Researcher: The target is Antitoxin HigA-1: MRKTKRRPVSVGEMLKVEFLEPMGITSKALAEAMGVHRNTVSNLINGGVLTAPVAIKLAAALGNTPEFWLNIQHAVDLWDTRNRYQEEAKFVKPLFVSLEQSART

The starting nanobody, numbered sequentially along its chain, is: EVQLLESGGGEVQPGGSLRLSCAASGFTLSNYLMSWYRQAPGKQREWVSHISPDGSTLYAESVKGRFTISRDNAKNTLYLQMSSLRAEDTAVYYCARTGILGGEYEKVWGQGTLVTVKP

Predicted structure:
Amino acid sequence: MRKTKRRPVSVGEMLKVEFLEPMGITSKALAEAMGVHRNTVSNLINGGVLTAPVAIKLAAALGNTPEFWLNIQHAVDLWDTRNRYQEEAKFVKPLFVSLEQSART
Amino acid sequence: EVQLLESGGGEVQPGGSLRLSCAASGFTLSNYLMSWYRQAPGKQREWVSHISPDGSTLYAESVKGRFTISRDNAKNTLYLQMSSLRAEDTAVYYCARTGILGGEYEKVWGQGTLVTVKP
């Protein structure tokens, strides 16, 4: 099993705990720097999904990369998707049978 | 087991310099957000600096321009180069790993190293 035991950290949790709180920056101040409505930032903090356009603005405001934030969101999405659709994947037909997979069965 | 071991603390004169090291084991340091914190006697632990997996850095205003966070990925080691030290920089300095790339959220602390700036 390659799943984690718990859901990965959200973008909002990372943003709040590791950026806003240590720097003493409010959600309002971040939203102003990003040029977005304050609800955009508050929705992220509350566990909302990060999109690529928002990630570009977030990274620009904080001085890091959109990829840092989008990779966090990707881990959450993959974990959620695996938990929901794992049974459906059992019925997917592999296009190739590797020698390694054959030796394990 | 995940471990962080700080070193390089000591006594220094005002205006002096020190380099702190944090040797990491049990994980690849460059995959994580790595931080320095400090705690002066009788005060709450305060954030000093962090370096993100992409190499970007941020600093507390009180240390900006005087401290530099860096890492050596081949040695799996985090550094804090401190210069122009002042009496108010006297504290126990801790490195911390903050999870995550694709894993569970967890904050791991080192045991700390004491920096004393003589009056």

Modeller: Every structure and outcome here is predicted, and none is measured.

Researcher: Imagine changing only binder Thr98 to Tyr, in CDR3, where threonine touches and hydrogen-bonds to target Glu18. How would affinity compare?

Modeller: Predicted affinity is much lower, so the starting design remains the baseline. No reliable pose emerges; the ring may be too bulky.

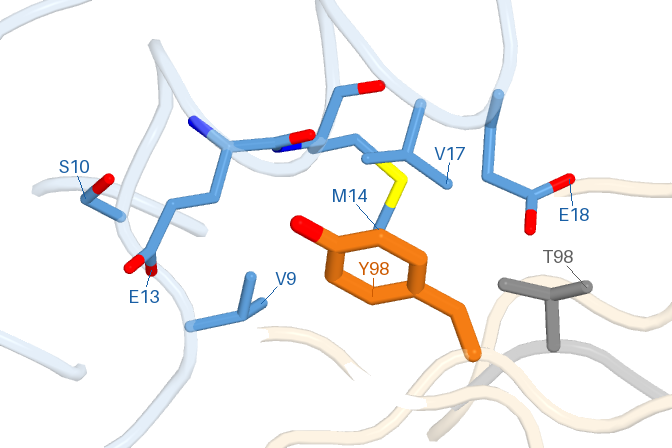
Binder Thr98 to Tyr near target Met14 and Glu18, with the old side chain gray, the new one orange and target residues blue. The close-ups each come from a single predicted structure, whose polar contacts are dashed; a bond that most other predictions lack is treated as absent in the text.

Researcher: Binder Asp54, in CDR2, hydrogen-bonds to target Thr65, and Glu104, in CDR3, salt-bridges target Arg6. Could Asp54 to Asn with Glu104 to Trp cost some grip?

Modeller: Yes, the predicted grip loosens. The pose is uncertain. Losing the negative charges may matter, but neither mutation can be blamed individually.

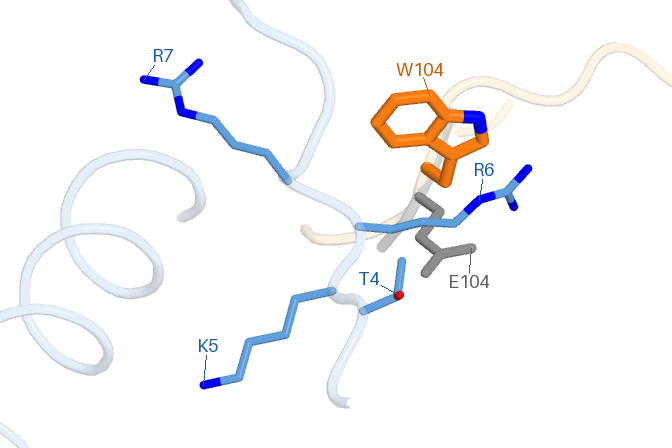
Binder Glu104 to Trp near target Lys5, Arg6 and Arg7.

Researcher: Binder Leu58, in CDR2, rests against target Phe19 and Met23. How does Leu58 to Val, together with Asp54 to Ser, affect the favorability of binding?

Modeller: It goes down sharply in the prediction, with no dependable pose. Both shorter side chains might fall short of their partners.

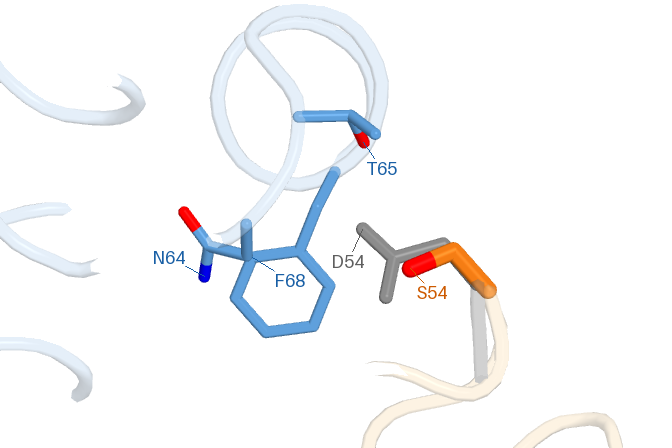
Binder Asp54 to Ser, overlaid on the earlier pose, near target Asn64, Thr65 and Phe68.

Researcher: Binder Ser52, in CDR2, touches target Phe68. Would Ser52 to Phe, with Leu58 to Ile, make the binder better?

Modeller: Probably, yes: predicted binding improves, and this design becomes the baseline. Phe52 meets target Phe19, Asn64 and Phe68, while Ile58 keeps leucine's partners and adds target Gly63. Binder Gly103 gains a backbone hydrogen bond with target Val9, although binder Leu33 leaves Phe19 and Asp54 loses its bond to the Thr65 backbone. Together, the mutations plausibly cover the hydrophobic patch more fully.

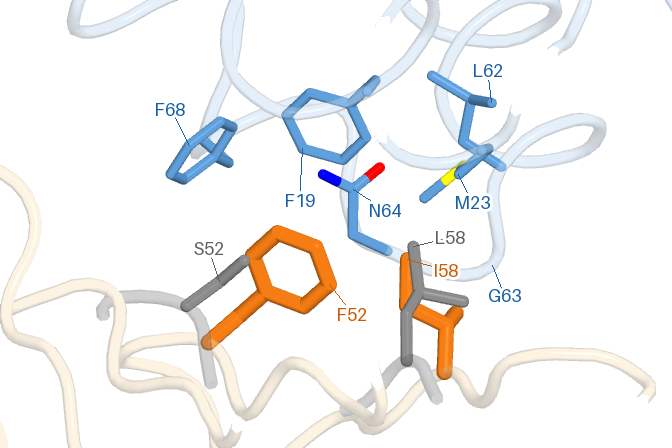
Binder Ser52 to Phe and Leu58 to Ile near target Phe19, Met23 and Phe68.

Researcher: Binder Pro53, also in CDR2, lies against target Phe68. Would Pro53 to Val tighten or loosen the grip?

Modeller: Loosen it greatly, as modelled. The new contacts are unclear, but proline's rigid ring may hold the loop in shape.

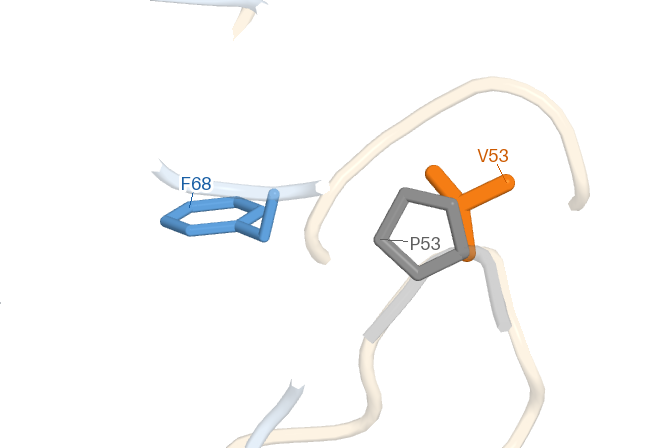
Binder Pro53 to Val beside target Phe68.

Researcher: Binder His50, in CDR2, touches target Phe19 and hydrogen-bonds to the backbone of target Glu18. Does His50 to Val leave binding unchanged?

Modeller: No, predicted binding falls steeply. There is no trustworthy pose, though valine's shorter reach and inability to form that bond could explain the drop.

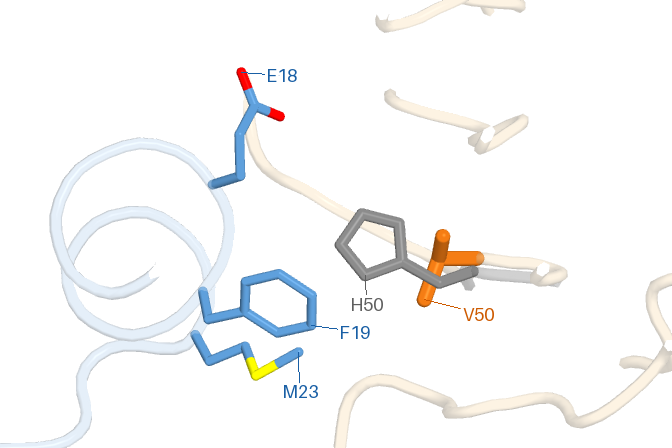
Binder His50 to Val near target Glu18, Phe19 and Met23.

Researcher: Imagine changing only binder Ile58 to Met, where isoleucine contacts target Phe19, Met23 and Gly63. How would affinity compare?

Modeller: Computed affinity is far below the baseline's, and the binder finds no clear placement. Methionine is also hydrophobic, so its length and flexibility may be the problem.

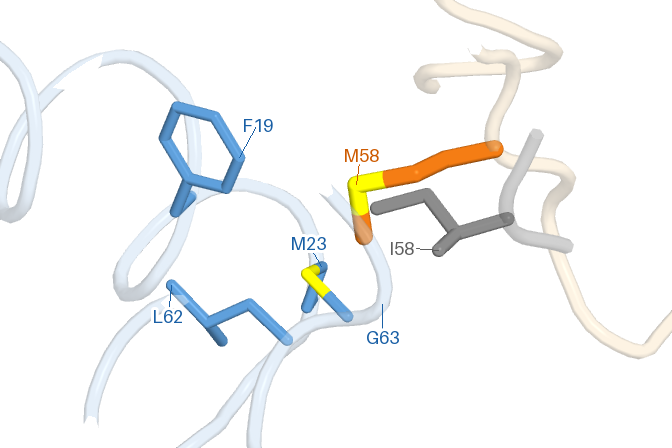
Binder Ile58 to Met near target Phe19, Met23 and Gly63.

Researcher: Binder Thr98 now touches target Met14 as well as bonding to Glu18. Could Thr98 to Ser cost some grip?

Modeller: No, the predicted grip tightens, and Ser98 joins the baseline. It keeps the contact and hydrogen bond with Glu18 but leaves Met14. The contacts alone don't explain the gain; perhaps removing a methyl group eases crowding.

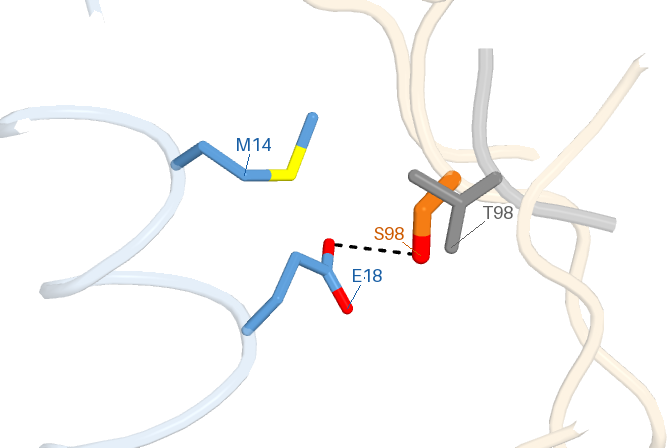
Binder Thr98 to Ser beside target Met14 and Glu18.

Researcher: Binder Ser56, in CDR2, only grazes target Asn64. How does Ser56 to Phe affect the favorability of binding?

Modeller: It is predicted to go down. The ring does lie against target Asn64 and Thr65, but these polar residues may be poor partners for it.

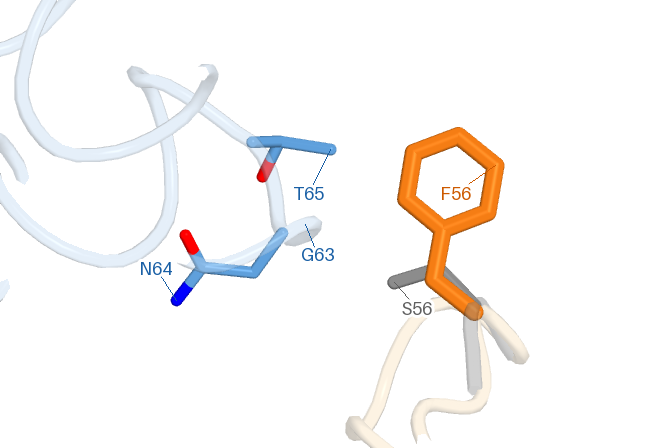
Binder Ser56 to Phe near target Gly63, Asn64 and Thr65.

Researcher: Binder Phe52 contacts target Phe19, Asn64 and Phe68. Would reverting Phe52 to Ser make the binder better?

Modeller: Probably not; predicted binding looks worse. Serine reaches only Phe68. This mutation isolates position 52, suggesting that the aromatic ring contributes by spanning both target phenylalanines.

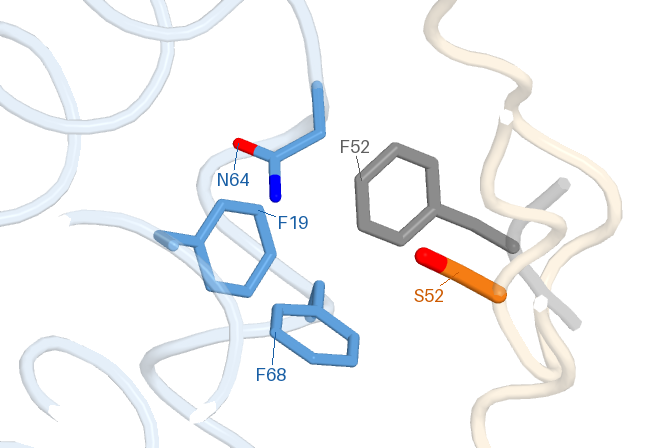
Binder Phe52 to Ser near target Phe19, Asn64 and Phe68.

Researcher: Binder Ser98 hydrogen-bonds to target Glu18. Would Ser98 to His tighten or loosen the grip?

Modeller: The modelled grip loosens greatly, with no settled pose. As with tyrosine, there seems to be too little room for a ring.

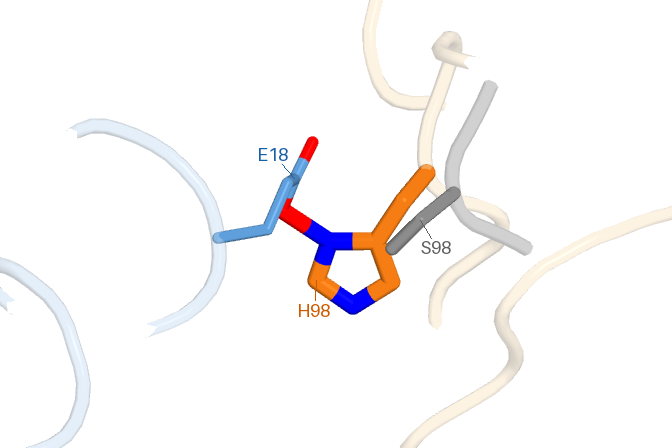
Binder Ser98 to His beside target Glu18.

Researcher: Binder Pro53 touches target Phe68, and Lys107, in CDR3, salt-bridges target Glu18. Does Pro53 to Ser with Lys107 to Tyr leave binding unchanged?

Modeller: No, predicted binding goes down. The binder shifts, Ser53 makes no lasting contact, and Tyr107 replaces the salt bridge with a hydrogen bond. Binder Ile100 gains target Val9 and Met14, but binder His50 loses Phe19. Either mutation could be responsible.

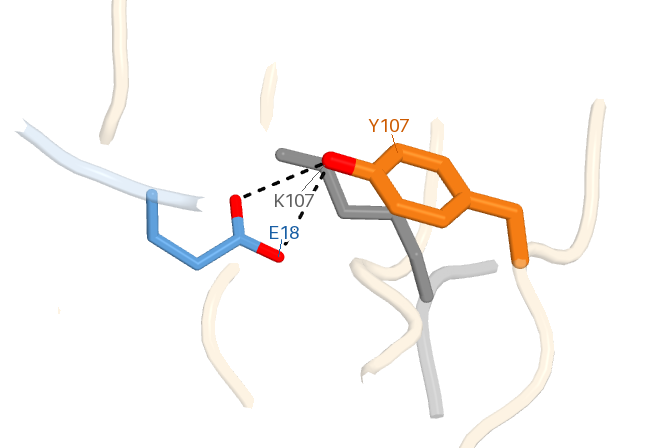
Binder Lys107 to Tyr beside target Glu18.

Researcher: Imagine changing only binder Gly102 to Ser, in CDR3, where glycine just brushes target Pro8 and Ala75. How would affinity compare?

Modeller: Predicted affinity is much higher, making this the baseline. Ser102 makes hydrogen bonds involving backbone atoms with target Arg6 and Arg7, rests against Arg7, and hydrogen-bonds to target Glu13. Binder Leu33 gains target Phe19 and Phe68, while Ser98 lets go of Glu18. The new polar network probably anchors CDR3 to the target's loop.

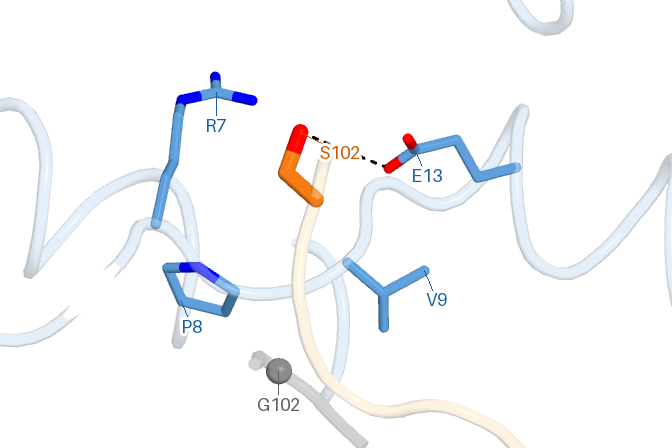
Binder Gly102 to Ser, with the designs superimposed, near target Arg7, Pro8 and Glu13.

Researcher: Binder Leu33, in CDR1, touches target Glu18, Phe19 and Phe68. Binder Tyr105, in CDR3, covers target Val9, Met14 and Val17 and hydrogen-bonds to Glu18. Could Leu33 to Trp with Tyr105 to Thr cost some grip?

Modeller: Yes, a great deal, by prediction. With no reliable pose, I can only infer that tryptophan crowds its site, threonine leaves a gap, or both.

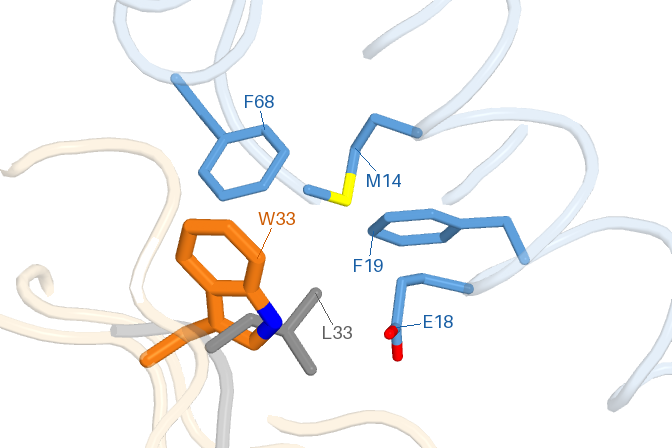
Binder Leu33 to Trp near target Glu18, Phe19 and Phe68.

Researcher: Binder Ile58 now touches target Phe19 and Gly63. How does Ile58 to Pro, combined with Tyr105 to Val, affect the favorability of binding?

Modeller: Computed favorability drops steeply. Neither new residue keeps a stable contact, and binder Leu33 and His50 both lose Phe19. Weaker hydrophobic packing is the likely cause, though each mutation's share is unknown.

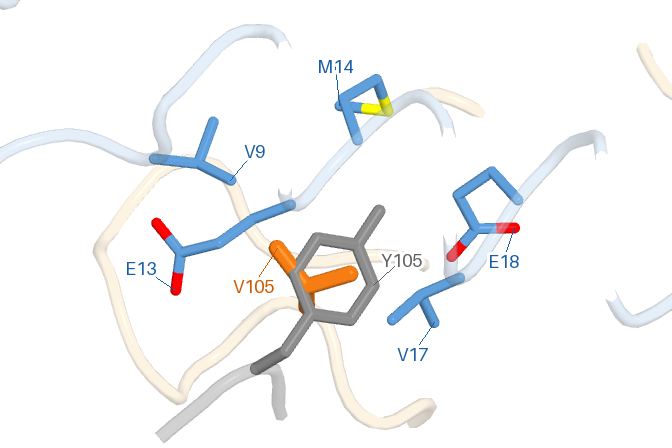
Binder Tyr105 to Val near target Val9, Met14, Val17 and Glu18.

Researcher: Binder Asp54 still hydrogen-bonds to target Thr65. Would Asp54 to Arg make the binder better?

Modeller: Probably not; predicted binding looks far worse. Arginine loses that bond and merely skims target Glu67. The site appears to suit a short, negatively charged acceptor.

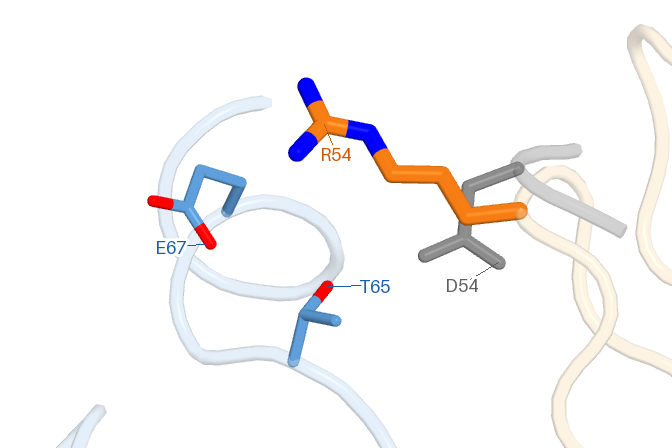
Binder Asp54 to Arg near target Thr65 and Glu67.

Researcher: Binder Ser98 now touches only target Met14. Would Ser98 to Lys tighten or loosen the grip?

Modeller: Loosen it severely, in the prediction. Lysine salt-bridges target Glu18, but the binder moves, with its Leu33 losing target Phe19 and Phe68 and its Tyr37 losing target Pro22. Accommodating the long side chain probably costs more than the charge pair returns.

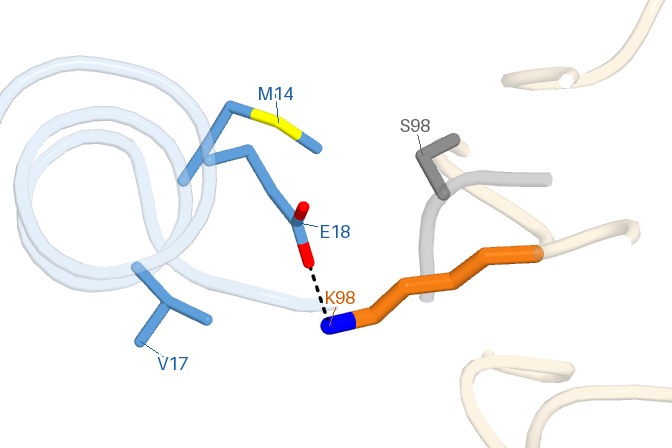
Binder Ser98 to Lys near target Met14, Val17 and Glu18.

Researcher: Which design comes out best?

Modeller: The one carrying Ser52 to Phe, Leu58 to Ile, Thr98 to Ser and Gly102 to Ser. It is predicted to bind far better than the start, with a confidently modelled interface: EVQLLESGGGEVQPGGSLRLSCAASGFTLSNYLMSWYRQAPGKQREWVSHIFPDGSTIYAESVKGRFTISRDNAKNTLYLQMSSLRAEDTAVYYCARSGILSGEYEKVWGQGTLVTVKP

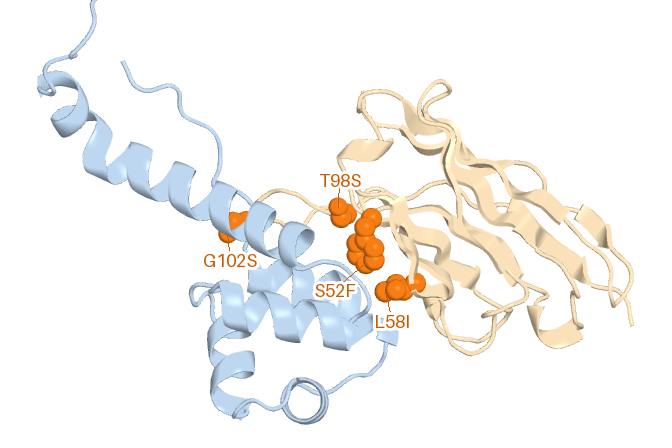
The final complex, with the target pale blue, the binder pale orange and side chains that differ from the start as orange spheres.

Researcher: What does this target want from a binder?

Modeller: The predictions favor close-fitting cover over target Phe19 and Phe68, from binder Leu33, His50, aromatic Phe52, rigid Pro53 and branched Ile58. The binder's framework Tyr37 and Trp47 extend that cover to target Pro22, with Trp47 also reaching Met23. Binder Tyr105 supplies a large ring over target Val9, Met14 and Val17.

Around that core, they favor matched polar partners: binder Ser102 for target Arg6, Arg7 and Glu13, and Asp54 for target Thr65. Binder Glu104 and Lys107 pair with target Arg6 and Glu18 respectively, though no design isolates their value.

They favor keeping binder position 98 small, and disfavor phenylalanine at 56, methionine at 58, arginine at 54 and valine at 50 or 53.